The target, a portion of a protostome tubulin alpha chain: MRECISVHIGQAGVQIGNACWELYCLEHGIQPDGQMPSDKTLGGGDDSFNTFFSETGAGKHVPRAVFVDLEPTVVDEVRTGTYRRLFHPEQLITGKEDAANNYARGHYTIGKELVDVVLDRVRKLADQCTGLQGFLIFHSFGGGTGSGFTSLLMERLSVDYGKKSKLEFSIYPAPQVTATVTSNT

The starting design, a 65-residue minibinder: MKRQPYLLIIRDLNDPDHKPIRVLVDESSEIVRLVIRDSEGNVFTILLKGDVVDAELVPEDEIED

In silico complex, binder last:
């Protein structure tokens, strides 16, 4: 009853999302086609999967998620990968970056259209929730095109969903960090 | 050792004055469960593939007032 909607933006957001949703499926016994054989048992004791998955009338468990990128390469790996049948095609949203040499025009023009598509899909996911808790937003830190789109999307979510919780997960590659740091607790 | 770690910075977008949570994750086949409480007390749990090397963690059940 406390549903969370995840939005995975850009290469790092999508790649972390692939790992997260694989782990969620493994934890709940959800197969790559969305079927959950253990859900057939009467009195299924664990319903925590409803935080992350909706259920269709045919028993498919669909992630409460949207994957989006301004260009299709990383999201196409989801469309063709092991979990391709887990998602509805409308959850996997990509832009048309045919004019890569025109960064500013392609980014802002395509980004605005893409934001509206993403927000429409997020609204449909939110309408399926009976007690939407909030949003988890995963994105790459840095990168000119990705940062502008991400910033626009987060602004629109704040306008549209006001006081609903929004946790931002910024993913920063740190290839030079090899030291282990232990924090006191 | 050469690893490809990443830094995960977690912000509550509804409370810009709240200090971000910083989590350093080494890529691995291990599974880590992060339990995160926002500024309004909502609890979110996520699963990540990797090992947490460093994090600022506050036990959520130790707050009395």
């Amino acid at each position: 009853m406390r549903e969370c909607i995840s939005v995975h933006i850009g290469q790092a957001g999508v790649q972390i999302g692939n790992a997260c949703w694989e782990l969620y499926c493994l934890e709940h016994g959800i197969q790559p086609d969305g079927q959950m054989p253990s859900d057939k048992t009467l009195g299924g004791g664990d319903d925590s999967f409803n935080t992350f998955f909706s259920e269709t009338g045919a028993g498919k468990h669909v992630p409460r998620a949207v994957f989006v990128d301004l260009e299709p390469t990383v999201v196409d790996e989801v469309r063709t990968g092991t979990y391709r049948r887990l998602f509805h095609p409308e959850q996997l949203i990509t832009g048309k970056e045919d004019a890569a040499n025109n960064y500013a025009r392609g980014h802002y023009t395509i980004g605005k259209e893409l934001v509206d598509v993403v927000l429409d899909r997020v609204r449909k996911l939110a309408d399926q929730c009976t007690g939407l808790q909030g949003f988890l937003i995963f994105h790459s830190f840095g990168g000119g095109t990705g940062s502008g789109f991400t910033s626009l999307l987060m602004e629109r979510l704040s306008v549209d969903y006001g006081k609903k919780s929004k946790l931002e997960f910024s993913i920063y590659p740190a290839p030079q960090v090899t030291a282990t740091v232990t924090s006191n607790t | 050792m050469k690893r490809q770690p990443y830094l995960l910075i977690i912000r509550d977008l509804n409370d810009p004055d709240h200090k971000p949570i910083r989590v350093l994750v080494d890529e691995s086949s291990e599974i880590v469960r992060l339990v995160i409480r926002d500024s309004e007390g909502n609890v979110f749990t996520i699963l990540l593939k990797g090992d947490v090397v460093d994090a600022e963690l506050v036990p959520e059940d130790e707050i009395e007032d």

The site was a β-sheet and its neighbouring helices. The binder's first strand paired with the target from Glu168 to Tyr172, while its third and fourth strands covered hydrophobic side chains from Leu23 to Phe169. All structures and changes in binding here were computed, not measured.

The first mutant combined D38N and L47W. Binder Asp38 had hydrogen-bonded to target Ser165, and Leu47 had rested against helical Leu23, Tyr24 and Glu27. The pair made for a worse predicted binder. Asn38 kept the bond and Trp47 also reached target Phe52, but binder Arg33 lost its salt bridge to Glu27, perhaps crowded by the indole.

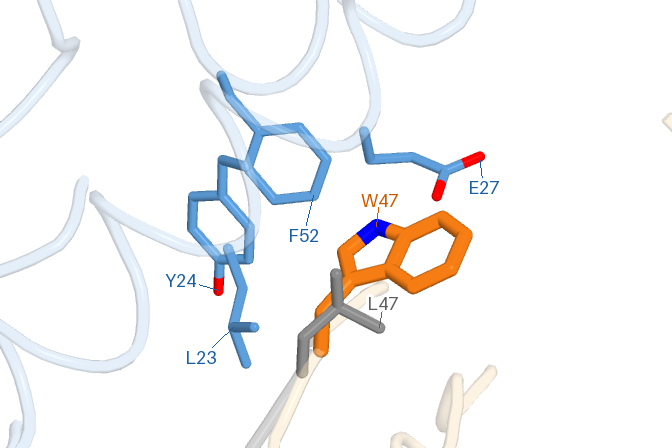
L47W beside Leu23, Tyr24, Glu27 and Phe52, with the old side chain gray, the new one orange and target residues blue. These views use one predicted model apiece and draw its polar contacts as dashes; the text follows the consensus of the predictions, so the two can differ.

L47F changed the same helix contact, alongside N14S in a binder loop, where Asn14 had hydrogen-bonded to target Lys166 and the backbone of Lys163 and Lys164. Predicted affinity fell sharply. Phe47 kept the leucine's partners, but the Arg33 bridge broke again, and Ser14, probably too short, only grazed Lys166.

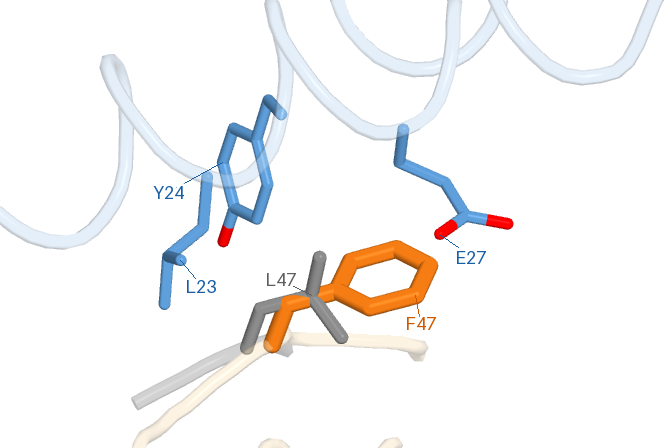
L47F with target Leu23, Tyr24 and Glu27.

Next came Y6F, L8I, E27P and P59D. On the binder's first strand, Tyr6 had touched target Ile16 and Ile171, and Leu8 had touched Phe169; its loop residues Glu27 and Pro59 had no steady partners. The modelled hold tightened, and this mutant became the incumbent. Phe6 met Ile16 alone in this model, and Ile8 stayed on Phe169. Contacts did not explain the gain, though isoleucine favors strands and proline can stiffen a loop.

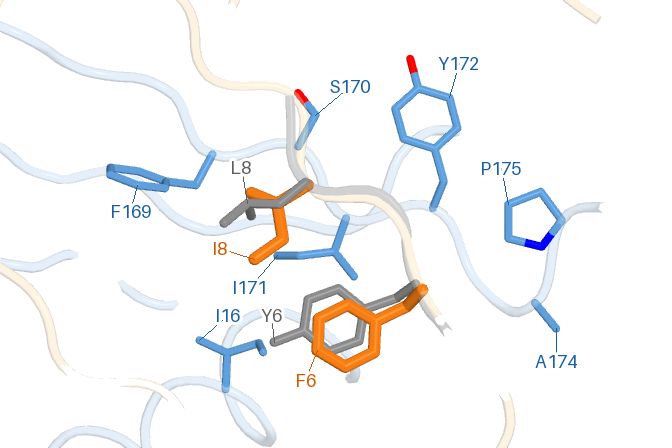
Y6F and L8I near target Ile16, Phe169 and Ile171.

I10T and I36L altered two binder isoleucines lying on target Phe169, with Ile36 also touching Leu167. They made for a much worse binder in the prediction. Both replacements kept their partners, so a hydroxyl in greasy surroundings or leucine's different branching may have spoiled the fit.

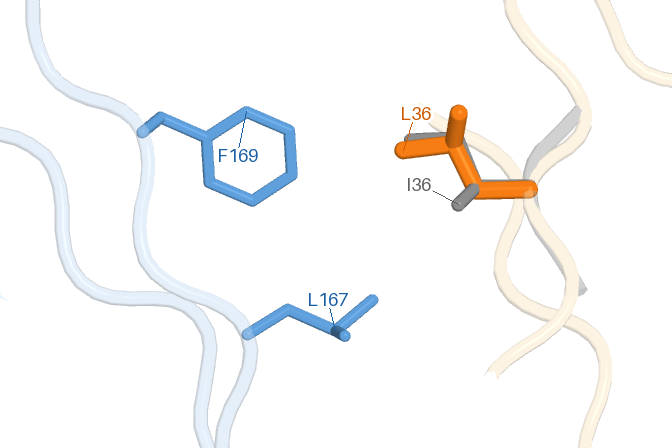
I36L with target Leu167 and Phe169.

I8R and I31V replaced the binder residues resting on target Phe169 and Leu23, respectively. Computed affinity dropped steeply. No reliable pose emerged, so new contacts could not be read, but forcing a charge into the hydrophobic patch was a plausible cause.

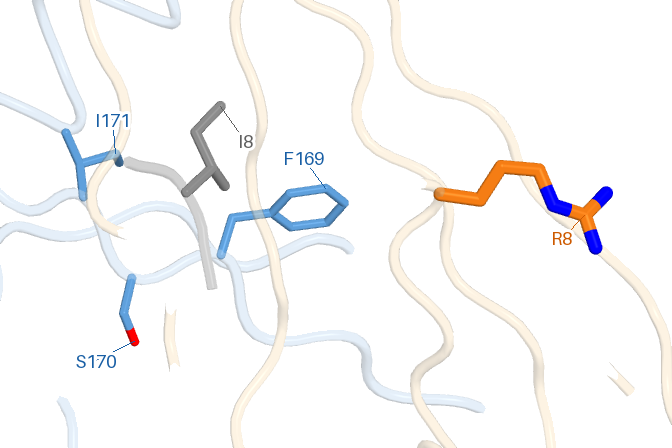
I8R laid onto the earlier design's pose, near target Phe169, Ser170 and Ile171.

I10A and R11E changed neighbours on the pairing strand, where Ile10 had touched target Phe169 and Arg11 had formed both a backbone hydrogen bond and a salt bridge with Glu168. The predicted hold loosened greatly. The backbone bond survived, but Glu11 put like charges together, and Ala10 presumably covered less of the ring.

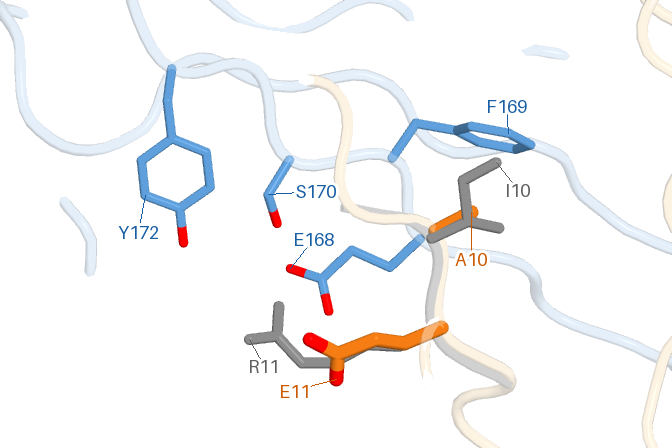
R11E and I10A near target Glu168 and Phe169.

N14H and R33F replaced the binder's hydrogen-bond partner for the target's lysine-rich turn and its salt-bridge partner for Glu27. The result was modelled as a far worse binder. His14 still bonded to Lys166 and the Lys164 backbone, whereas Phe33 scarcely reached Glu27, and binder Ile46 left Phe138. The missing charge pair likely contributed.

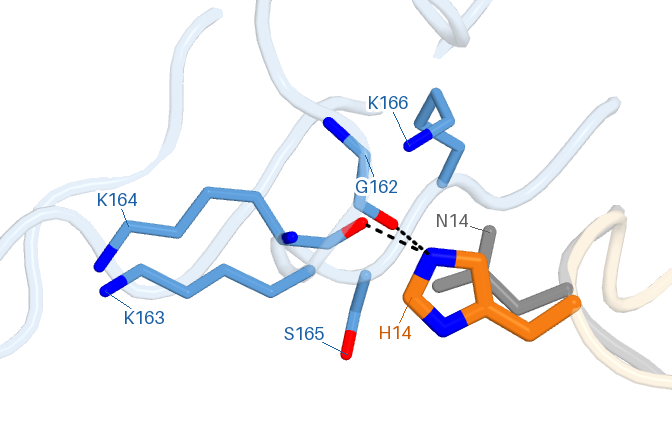
N14H beside target Lys163, Lys164 and Lys166.

H18R, in a binder loop, and L57E, on its fifth strand, involved residues without steady target contact. Where they were made, predicted affinity climbed, and the incumbent took on both. Neither new residue engaged the target, so any benefit was presumably indirect, perhaps through the binder's fold or surface charge.

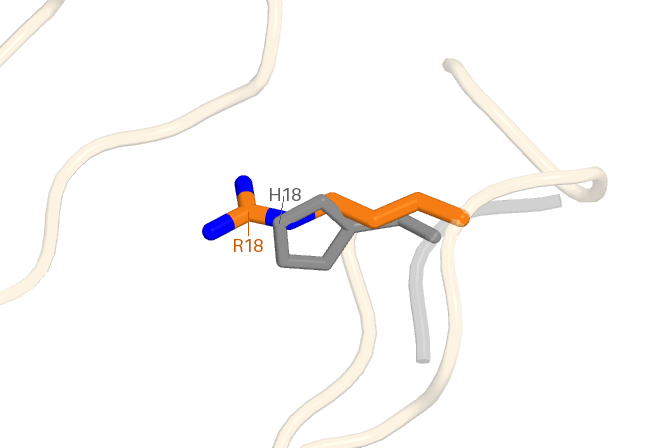
H18R, with no target residue near enough to draw.

Another mutant carried F6H, L7I, I10L and E64Q. In the incumbent, Phe6 touched target Ile16 and Ile171, Leu7 paired with and leaned on Tyr172, Ile10 met Phe169, and Glu64 brushed Phe141 and Tyr172. The computed hold loosened. Ile7 and Leu10 kept their contacts and Gln64 had none, while His6 left both isoleucines, suggesting that this spot suited a less polar ring.

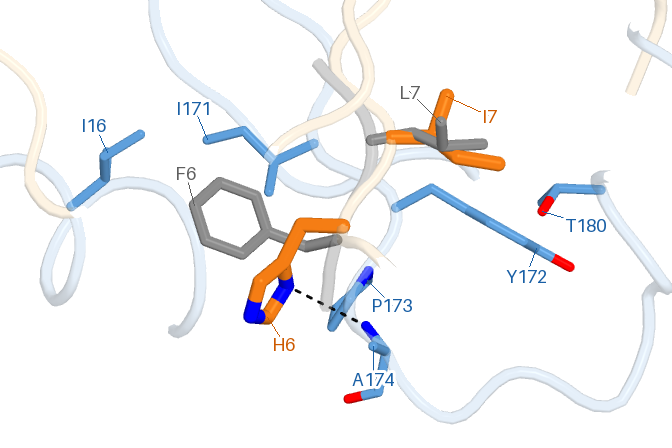
L7I and F6H near target Ile16, Ile171 and Tyr172.

V23A, on the binder's second strand, and D65N, at its C terminus, changed residues with no lasting target partner. They made for a worse predicted binder. No contacts appeared to explain it, although alanine may have weakened the binder's own sheet.

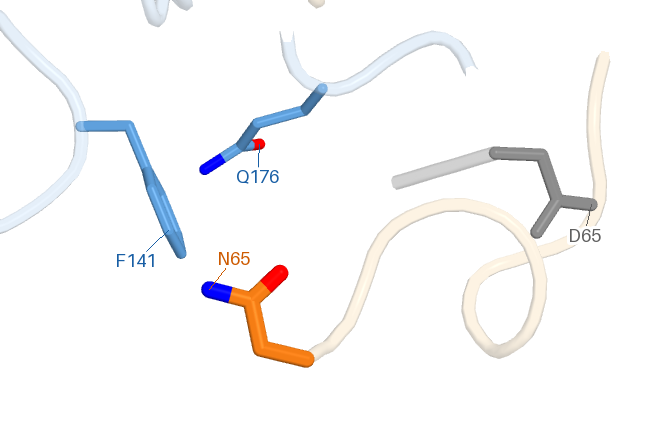
D65N near target Phe141 and Gln176, with the old binder laid onto the new pose.

N14Y and I63V came together. Binder Asn14 had been bonding to target Lys166 and the Lys164 backbone, and Ile63, in the tail, had leaned on Tyr172. Expected affinity slipped. Tyr14 lay against Lys163 without those bonds, and Val63 hardly reached Tyr172; either loss could have mattered.

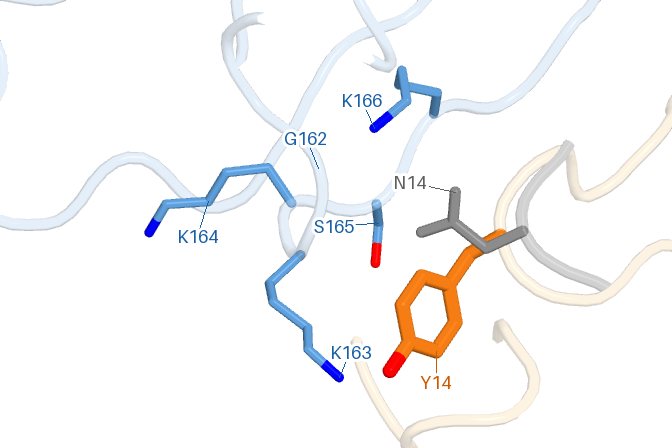
N14Y beside target Lys163, Lys164 and Lys166.

R11K, I31L, F44H and L47F spanned the interface. Binder Arg11 had bridged to target Glu168, Ile31 and Leu47 had lain on the Leu23 helix, and Phe44 had nestled among Cys4, Gln133, Leu136, Ser165 and Leu167. The modelled hold loosened drastically. Leu31 and Phe47 kept their partners, but Lys11 lost the salt bridge, His44 lost Cys4 and Ser165, and binder Asn42 and Val43 gave up their hydrogen bonds to Ser165 and Gln133. Histidine probably suited that largely hydrophobic pocket poorly.

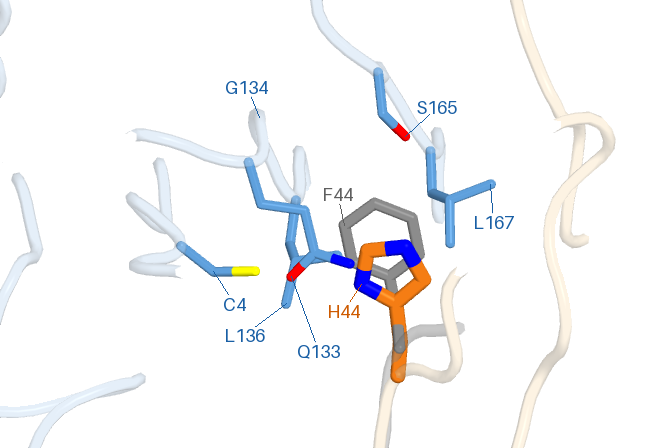
F44H among target Cys4, Gln133, Leu136, Ser165 and Leu167.

In R11Y, I31Y, N42T and I46V, the outgoing binder residues had contacted, in order, target Glu168, Leu23, Gln133 with Ser165, and Phe138 with Phe169. The set made for a worse binder by prediction. All those partners remained, but Tyr11 could form no salt bridge, binder Lys49 left Glu22 and Leu23, and Ile63 left Tyr172. Losing two charge pairs may have been the cost.

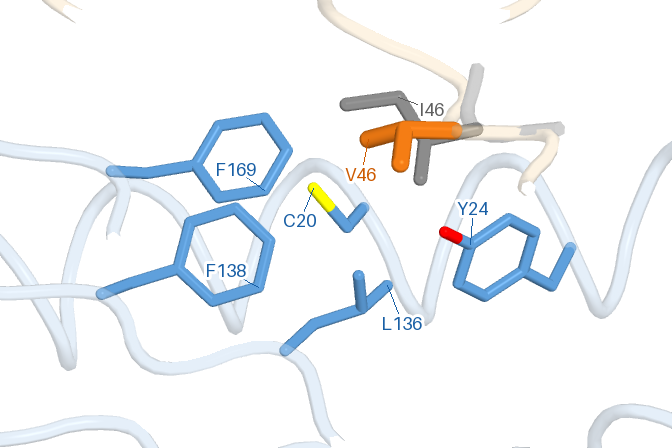
I46V near target Leu136, Phe138 and Phe169.

L7Y, L13F, L47H and L48M replaced four binder leucines. Leu7 had touched target Tyr172; Leu13, Met154, Lys166 and Glu168; Leu47, the Leu23 helix; and Leu48, only faintly, Cys20 and Leu23. Predicted affinity slipped. Tyr7 additionally reached Ala174 and Pro175, His47 hydrogen-bonded to Glu27, and Met48 stayed marginal. However, Phe13 lost Glu168, Ile63 left Tyr172, and both the Arg11 and Arg33 salt bridges vanished, which seemingly outweighed the additions.

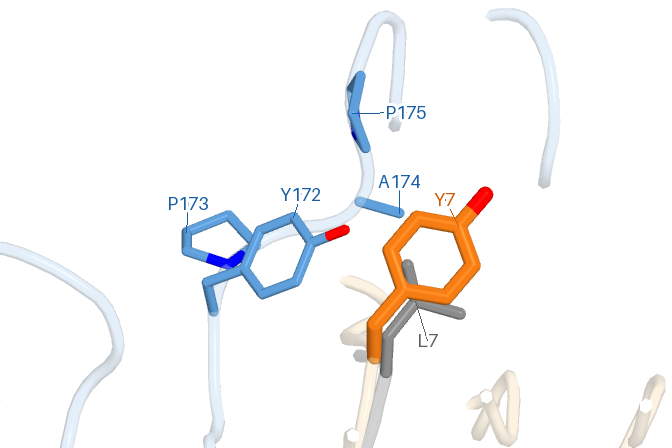
L7Y with target Tyr172, Ala174 and Pro175.

L47M and I63P revisited the binder's contacts with the Leu23 helix and with Tyr172. The computed hold loosened. Met47 kept the same three partners, whereas Pro63 had no steady contact; losing Tyr172 or methionine's greater flexibility could have been responsible.

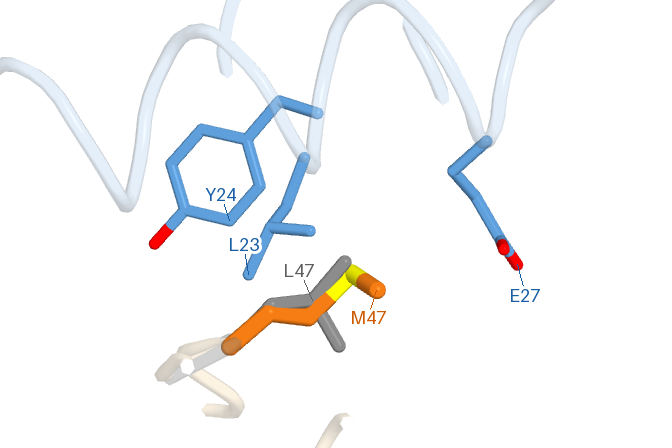
L47M with target Leu23, Tyr24 and Glu27.

The best design overall carried Y6F, L8I, H18R, E27P, L57E and P59D: MKRQPFLIIIRDLNDPDRKPIRVLVDPSSEIVRLVIRDSEGNVFTILLKGDVVDAEEVDEDEIED

It was predicted to bind far better than the start, with a confidently modelled interface, although four of its six mutations made no steady target contact.

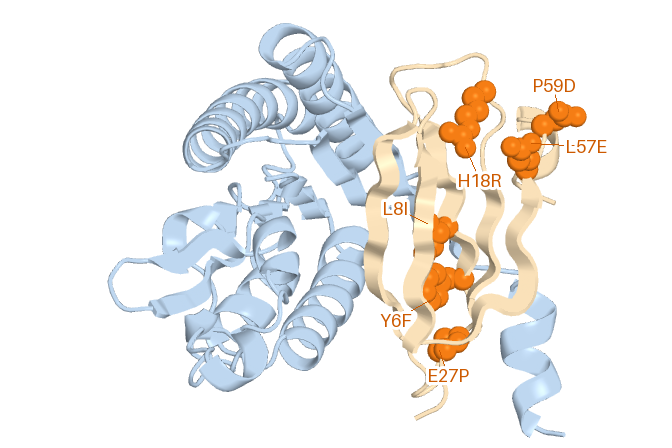
The final complex, with the target pale blue, the binder pale orange and the side chains changed from the start as orange spheres.

The predictions favored a binder whose backbone paired with target Lys166, Glu168, Ser170, Tyr172 and Ala174 through positions 13, 11, 9, 7 and 5. Behind that edge they favored hydrophobic side chains: binder Ile8, Ile10, Ile36 and Ile46 around target Phe169, Phe6 on Ile16 and Ile171, Phe44 in the Leu136 pocket, Leu13 on Met154, Ile31 and Leu47 on Leu23, and Leu7 and Ile63 on Tyr172. At the rim, the favored design offered Arg11, Arg33 and Lys49 to target Glu168, Glu27 and Glu22, with Asn14 bonding to the lysine-rich turn and Asp38 and Asn42 to Ser165.

The predictions argued against polar, charged or undersized residues in the hydrophobic patch, an acid facing Glu168, and extra contacts gained at the expense of salt bridges. Every mutant replacing binder Ile10, Arg11, Asn14 or Leu47 fared worse, but mutations always came in groups, so each single-position preference remained an inference.